Target, the XkdN-like protein from Lactobacillaceae, numbered sequentially: MTTSIEAFLAPNVTPIENAEVNFDRFKAPFIVKPLSQAEAETIRKANMKREKNKLGGTTAQLNQNGYVDGLILAAVVQPDLNNADLQKSYGTPGKPLDTLRAMLLAGEYAELGNQVQKVSGFDEEEDVDEVAEDVKN
Starting binder, a nanobody numbered straight along its chain: QVQLQESGGGLVQAGGSLRLSCAASGSFFFFMNTTWYRQAPGKQREWVATMDFDGELQYASSVEGRFTLSRDNAKNTVYLQMNSLKPEDTAVYYCNLKIFAFQYWGQGTQVTVSS

Computed backbone of the complex, before any changes:
Amino acid sequence: MTTSIEAFLAPNVTPIENAEVNFDRFKAPFIVKPLSQAEAETIRKANMKREKNKLGGTTAQLNQNGYVDGLILAAVVQPDLNNADLQKSYGTPGKPLDTLRAMLLAGEYAELGNQVQKVSGFDEEEDVDEVAEDVKN
Amino acid sequence: QVQLQESGGGLVQAGGSLRLSCAASGSFFFFMNTTWYRQAPGKQREWVATMDFDGELQYASSVEGRFTLSRDNAKNTVYLQMNSLKPEDTAVYYCNLKIFAFQYWGQGTQVTVSS
Repeated sequence: MTTSIEAFLAPNVTPIENAEVNFDRFKAPFIVKPLSQAEAETIRKANMKREKNKLGGTTAQLNQNGYVDGLILAAVVQPDLNNADLQKSYGTPGKPLDTLRAMLLAGEYAELGNQVQKVSGFDEEEDVDEVAEDVKN
Repeated sequence: QVQLQESGGGLVQAGGSLRLSCAASGSFFFFMNTTWYRQAPGKQREWVATMDFDGELQYASSVEGRFTLSRDNAKNTVYLQMNSLKPEDTAVYYCNLKIFAFQYWGQGTQVTVSS
């Protein structure tokens, strides 16, 4: 079969829908979007630190916590975490990540992160029985 | 950096119970994708149980009905309740936490079930 480039054009690809994340303390859901590889890479680069190695060269090390927080922040489309009134109401003007972290209980932030992982496809590759077989190796 | 610590292992007679804990620390948020593995001496490591991204609980057939996963988000801890223990359950038990593309492992806790 000949595969046409038409199958890969952006208008012809099925979009991944946003996910709603409901927390009882809020009157409206959070909404998170899927992250593209391009978005993830931009966030990864923003969280790299350059460190000297023992041979005098430079190695890049990833700030994993900053990267994970950055992914979650970039995925939230509702509420608008750049809204000045929202930020002020949590005492975090100019700081959208700090605003998000102040809004949520620790368990709520963890659930938001789970949903960002799910909507972006981090959850899709393994049957747990298959993982058990692979772990043996 | 996230660090995991297993605890709750020990020596127990067959038919007994233990509760293992996997506590995350360092930096935090607790994700659903937590897995227990075990490794007996001279054997390959085997999967035991998983709490997946949807919060669904999945168990290896050898432990289903005897082992139960739970979590306490306030303590950043996942528990593995092990009932009706058998000598075959003797192993070092490890927890694994998967956050996006990262995996974190604990050092393990020994469980020994005497006949």
Everything reported here about structures and outcomes is a model's prediction; none of it has been measured in the laboratory.

The first variant puts methionine in place of Phe31 in CDR1 and leucine in place of Phe53 in CDR2. Phe31 packs against the target's Gly113, Asn114 and Gln117, and Phe53 against its Gln117, Phe122 and Asp123. What happens when both aromatic rings go?

Result: The pair is predicted to stabilize the complex, so both changes enter the working design. The pose shifts. Met31 now lies against Ile72, Tyr109, Ala110 and Gly113, with a backbone hydrogen bond to Gln117. Leu53 packs on Asn114, Gln117 and Asp123 and gains a backbone hydrogen bond to Asn114, while Ser27 loses its bond to Asn65. Slimmer hydrophobic side chains probably fit this helical surface more closely, though the two effects cannot be separated.

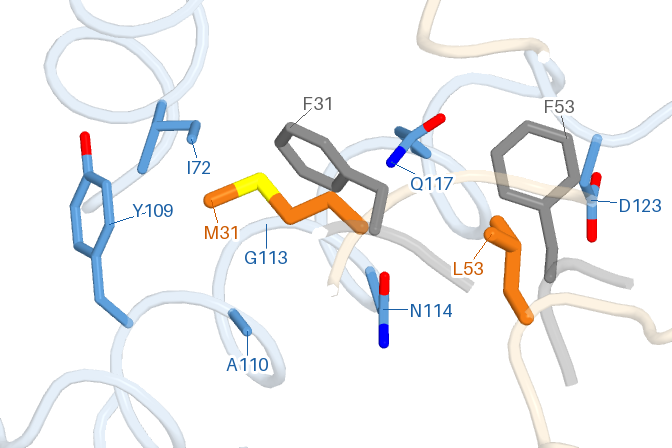
Phe31 to methionine and Phe53 to leucine, with the old side chains in gray, the new in orange and target residues, including Tyr109, Asn114 and Gln117, in blue. Here and below, any dashes link polar atoms that lie close in one sampled model; the text counts only contacts that most of the models share.

Next, tyrosine takes the place of Phe30 in CDR1, where the ring packs on the target's Ala110, and isoleucine the place of Leu53, whose contacts are those just described. Does either a hydroxyl or a branched side chain help?

Result: Predicted affinity falls, and the working design stays as it was. Tyr30 still packs on Ala110. Ile53 keeps its packing and adds Lys118, but its backbone hydrogen bond to Asn114 is gone. That loss may contribute; the pairing leaves the share of each change open.

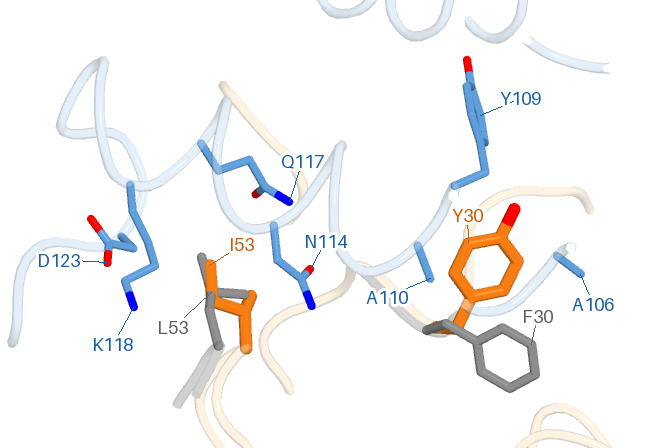
Phe30 to tyrosine and Leu53 to isoleucine, near the target's Ala110, Asn114, Gln117 and Asp123.

In CDR3, Phe100 packs on the target's Val68, Leu71, Val116, Gln117 and Phe122, and its backbone hydrogen-bonds to Gln117. Nearby in the same loop, Tyr104 hydrogen-bonds to Gln64. What follows from isoleucine in place of Phe100 together with phenylalanine in place of Tyr104?

Result: This variant is predicted to destabilize the complex severely, and it is dropped. The model settles on no reliable arrangement, so new contacts cannot be read. One plausible inference is that isoleucine lacks the flat ring that fills this mostly hydrophobic site, but the lost tyrosine hydroxyl may matter too.

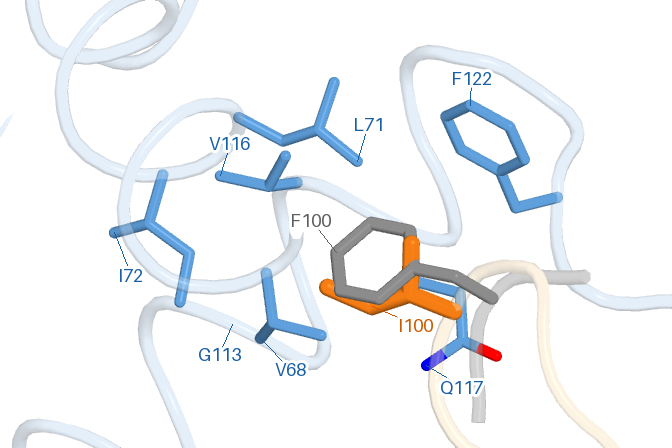
Phe100 to isoleucine, among the target's Val68, Leu71, Val116, Gln117 and Phe122.

Now a single change: methionine in place of Leu53, which packs on the target's Asn114, Gln117 and Asp123 and has a backbone hydrogen bond to Asn114. Is a longer, more flexible hydrophobic chain as good here?

Result: No; the complex is predicted to be less stable, and leucine stays. Met53 makes the same listed contacts as Leu53, so the contacts do not explain the drop.

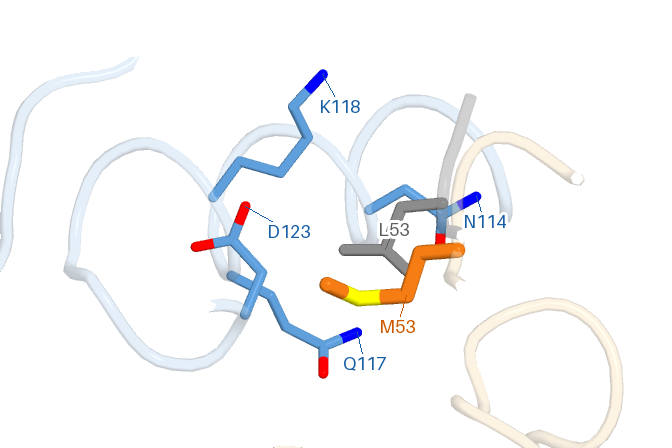
Leu53 to methionine, beside the target's Asn114, Gln117, Lys118 and Asp123.

The following variant has leucine in place of Met31 and leucine in place of Phe100. Met31 touches the target's Ile72, Tyr109, Ala110 and Gly113, while Phe100 sits against Val68, Leu71, Val116, Gln117 and Phe122. Can leucine serve at both positions?

Result: Predicted affinity falls sharply, and neither leucine is kept. Again no dependable pose emerges, so the contacts of the new residues are unknown. Loss of the aromatic ring at position 100 is a likely factor, but the change at 31 could also contribute.

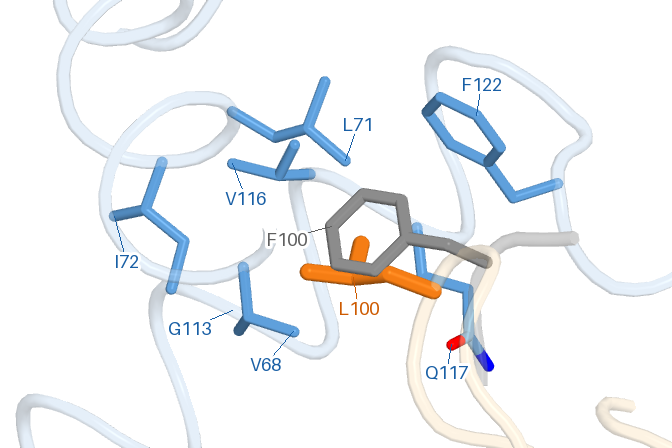
Phe100 to leucine, among the target's Val68, Leu71, Val116, Gln117 and Phe122.

Asp54 in CDR2 forms a salt bridge with the target's Lys118, whereas Phe29 in CDR1 has no steady contact with the target. What if glutamate replaces Asp54 and isoleucine replaces Phe29?

Result: The variant is predicted to destabilize the complex, and aspartate and phenylalanine remain. Glu54 keeps the salt bridge and also packs on Lys118, so lost charge pairing is not the explanation. Elsewhere, Phe28 gives up its packing on Asn65, Val68 and Asp69, which may account for some of the decline. Which change causes this is unclear.

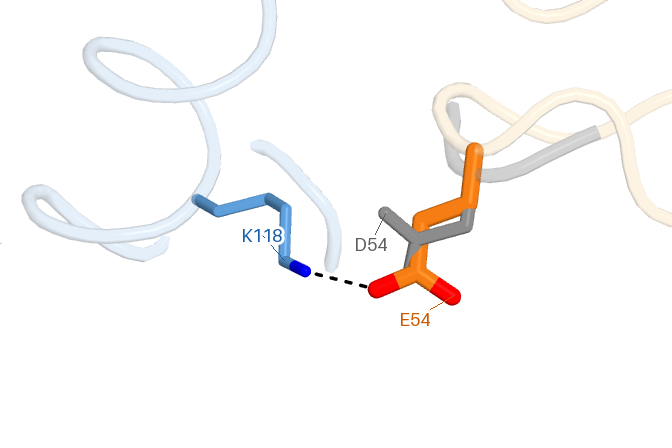
Asp54 to glutamate, facing the target's Lys118.

Position 54 changes again, this time to tyrosine in place of Asp54, alongside asparagine in place of Lys98 in CDR3. Asp54 pairs with the target's Lys118; Lys98 makes only light contact with Gln117, Phe122 and Glu126. Can an aromatic residue make up for a charge?

Result: Not in this combination: the complex is predicted to be far less stable, and the working design is unchanged. Tyr54 packs on Lys118 and Asp123 and hydrogen-bonds to Asp123, yet the salt bridge is gone. Asn98 touches only Gln117, lightly. The pose moves, and Phe28 and Met31 lose contacts. Giving up two charged side chains near oppositely charged target residues probably hurts.

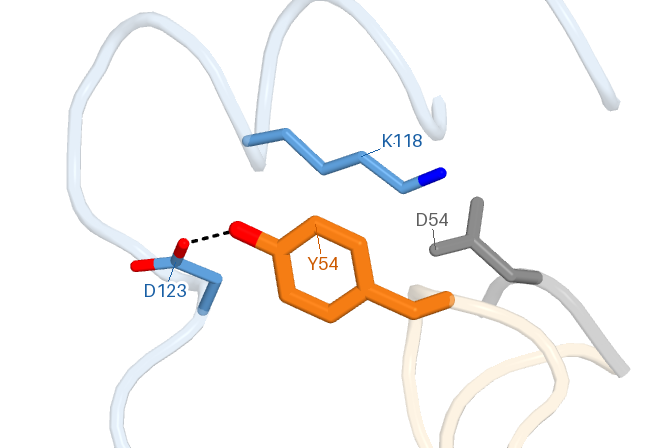
Asp54 to tyrosine, near the target's Lys118 and Asp123.

Here glutamine stands in place of Leu53 and tyrosine in place of Phe100. Leu53 packs on the target's Asn114, Gln117 and Asp123; Phe100 occupies the patch around Val68, Leu71 and Phe122. Does added polarity suit these two places?

Result: Predicted affinity drops by a wide margin, and both changes are discarded. No trustworthy pose is available to show new contacts. Tyrosine keeps the ring but brings a polar hydroxyl to a largely hydrophobic patch, a possible cause that the glutamine change leaves unproven.

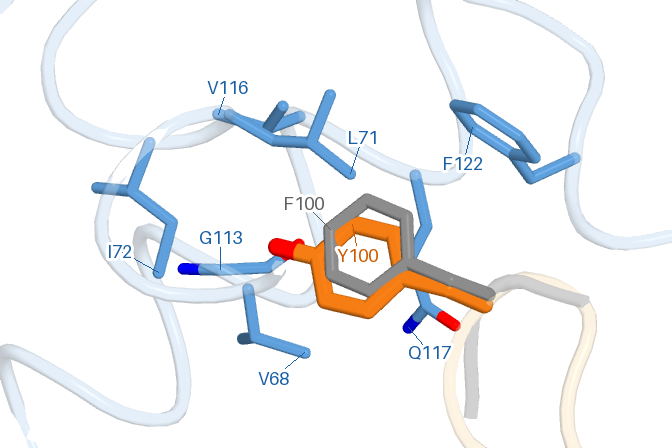
Phe100 to tyrosine, among the target's Val68, Leu71, Val116, Gln117 and Phe122.

The same tyrosine in place of Phe100 returns, now with glutamate in place of Leu53. The old residues touch the target as before. Where do the two polar side chains end up?

Result: In a different pose, and the complex is predicted to be destabilized, so the working design stands. The backbone of Glu53 now hydrogen-bonds to Gln61. Tyr100 packs on Asn65 and Asp69, hydrogen-bonding to Asp69 and to the backbone of Asn65. The hydroxyl seems to find polar partners at the expense of the hydrophobic patch that Phe100 fills.

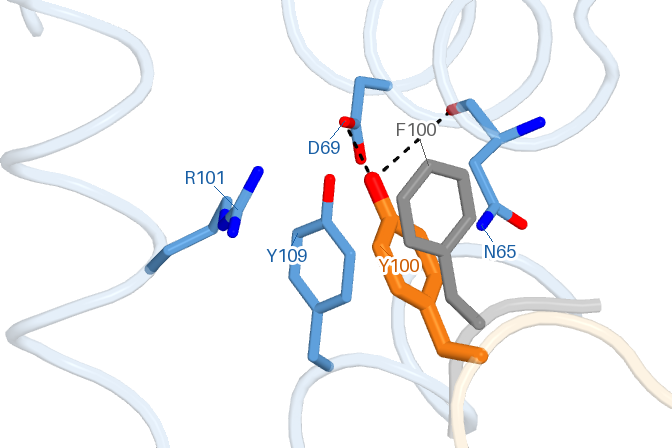
Phe100 to tyrosine, with the old binder laid onto the new pose, near the target's Asn65, Asp69, Arg101 and Tyr109.

Phe28 in CDR1 packs on the target's Asn65, Val68 and Asp69, and Asp54 holds its salt bridge with Lys118. What do tryptophan in place of Phe28 and valine in place of Asp54 do?

Result: Predicted affinity falls, and neither change is adopted. Trp28 packs on Gln64, Asn65 and Val68 but no longer on Asp69. Val54 has no steady contact with the target. Valine carries no charge to pair with Lys118, which is a likely part of the loss, though the larger ring at 28 may share in it.

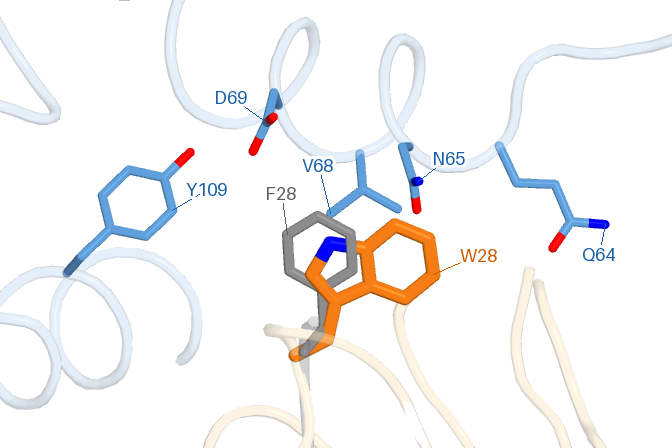
Phe28 to tryptophan, near the target's Gln64, Asn65, Val68 and Asp69.

Ile99 in CDR3 only grazes the target's Val68 and Gln117. Does leucine in place of Ile99, changed alone, make better use of the spot?

Result: Yes, the change is predicted to stabilize the complex, and Leu99 joins the working design. It now packs firmly on Val68, although Tyr37 loses its packing on Val131. Leucine's different branching probably lets it reach the valine better, hydrophobic against hydrophobic.

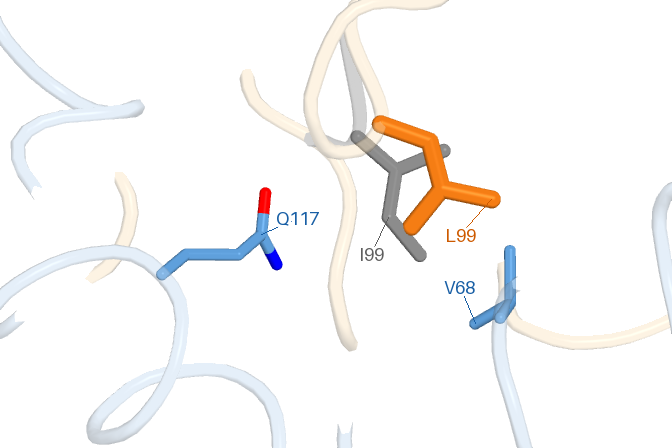
Ile99 to leucine, near the target's Val68 and Gln117.

Two CDR3 changes come together: valine in place of Leu99, which packs on the target's Val68, and leucine in place of Phe102, which packs on Leu62, Gln64 and Tyr67. Does trimming both side chains cost anything?

Result: Predicted affinity is about the same, and the working design keeps Leu99 and Phe102. Val99 still packs on Val68. Leu102 holds Gln64 and Tyr67 but not Leu62, and the pose shifts. Tyr104 gains packing on Gln64 while Leu53 loses its backbone bond to Asn114, so gains and losses may roughly cancel.

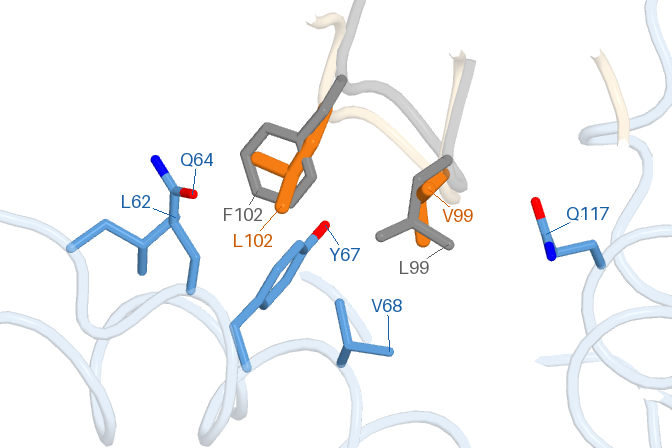
Leu99 to valine and Phe102 to leucine, near the target's Leu62, Gln64, Tyr67 and Val68.

What happens when asparagine alone goes in place of Phe28, which packs on the target's Asn65 and Val68?

Result: The complex is predicted to lose stability, and Phe28 stays. Asn28 lightly touches Asp69, Arg101, Ala106 and Ala110. The pose shifts: Phe29 and Phe30 gain contacts, but Met31 loses Ile72, Tyr109 and Ala110. A small polar side chain is probably a poor substitute for a hydrophobic ring beside Val68.

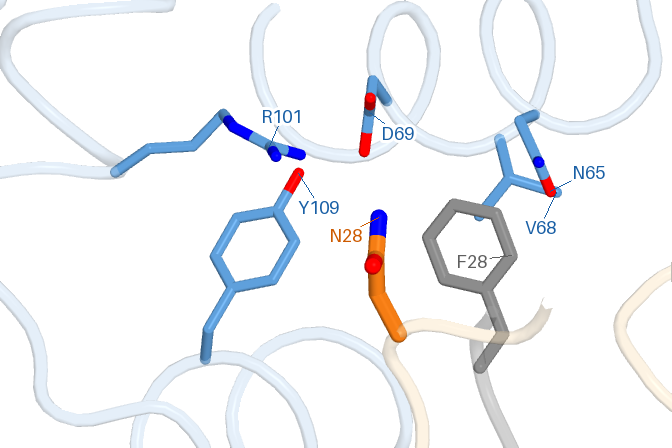
Phe28 to asparagine, near the target's Asn65, Val68, Asp69, Arg101 and Tyr109.

Leucine in place of Phe102 appears again, now with leucine in place of Asp52 in CDR2. Phe102 packs on the target's Leu62, Gln64 and Tyr67; Asp52 lies close to Glu125 with little real contact. What does this pairing do?

Result: It is predicted to stabilize the complex, and both leucines are carried forward. Leu52 packs on Asp123, and Asn33 gains a hydrogen bond to Asp123. Leu102 keeps Gln64 and Tyr67. Removing a negative charge from an acidic stretch of the target probably eases repulsion, though the pair is not separated.

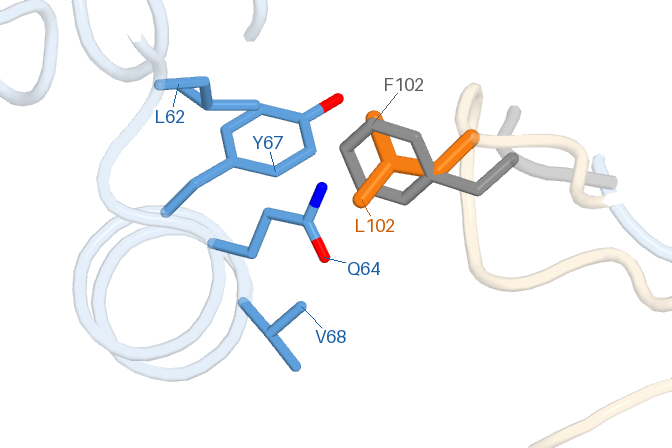
Phe102 to leucine, near the target's Leu62, Gln64, Tyr67 and Val68.

In CDR1, Ser27 lightly touches the target's Asn65, and Phe30 lightly touches Ala110 and Asn114. Can asparagine in place of Ser27 and leucine in place of Phe30 firm up these contacts?

Result: Predicted affinity rises, and both changes are kept. Asn27 hydrogen-bonds to Asn65; Leu30 packs on Ala110 and makes a backbone hydrogen bond to Asn114. Asparagine's longer polar side chain probably reaches its partner more readily than serine's, but the credit is shared.

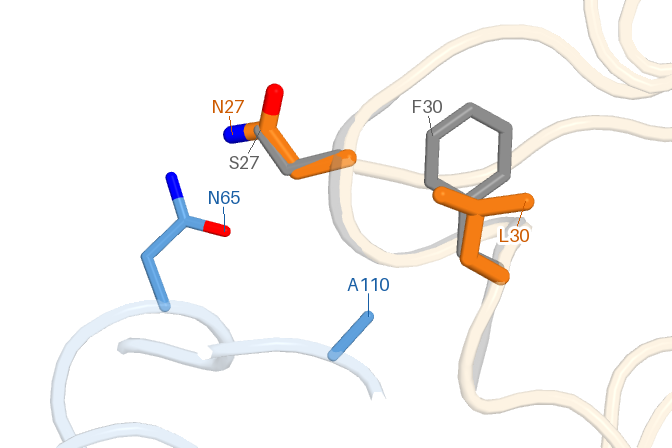
Ser27 to asparagine and Phe30 to leucine, near the target's Asn65 and Ala110.

This last working design is the best overall, predicted to bind far better than the start: QVQLQESGGGLVQAGGSLRLSCAASGNFFLMMNTTWYRQAPGKQREWVATMLLDGELQYASSVEGRFTLSRDNAKNTVYLQMNSLKPEDTAVYYCNLKLFALQYWGQGTQVTVSS

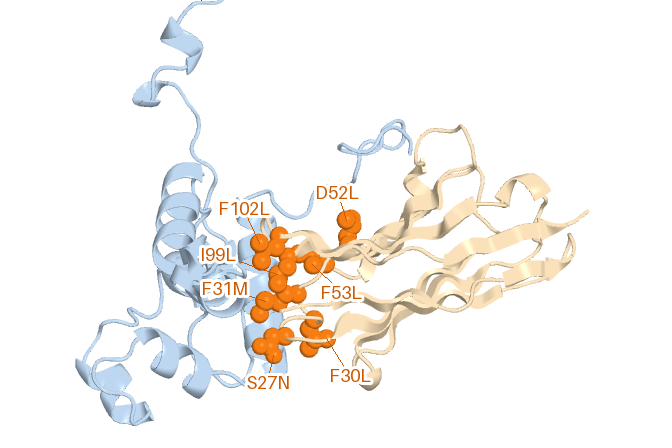
The whole final complex, with the target pale blue, the binder pale orange and the side chains that differ from the start as orange spheres.

What does this target want from a binder? The predictions favor a hydrophobic core from CDR3 flanked by polar and charged contacts. Phenylalanine at 100 is central, against Val68, Leu71, Ile72, Val116 and Phe122; isoleucine, leucine and tyrosine all fare worse there, though always alongside another change. Leucine suits 99, facing Val68, and is at least tolerated at 102, by Gln64 and Tyr67.

In CDR1, position 28 favors phenylalanine: asparagine alone is worse, and tryptophan is worse in a pair. Methionine at 31, leucine at 30 and asparagine at 27 belong to favored combinations. In CDR2, leucine at 53 is preferred over methionine in a direct comparison, while isoleucine, glutamine and glutamate appear only in losing pairs. Aspartate at 54 can pair with Lys118, and every replacement there comes in a losing pair, even glutamate, which keeps the salt bridge. By contrast, leucine at 52 looks better than aspartate beside the acidic loop at Asp123 and Glu125.

The predictions advise against polar groups in the hydrophobic patch, negative charge facing the acidic loop, and the assumption that preserving a contact preserves affinity.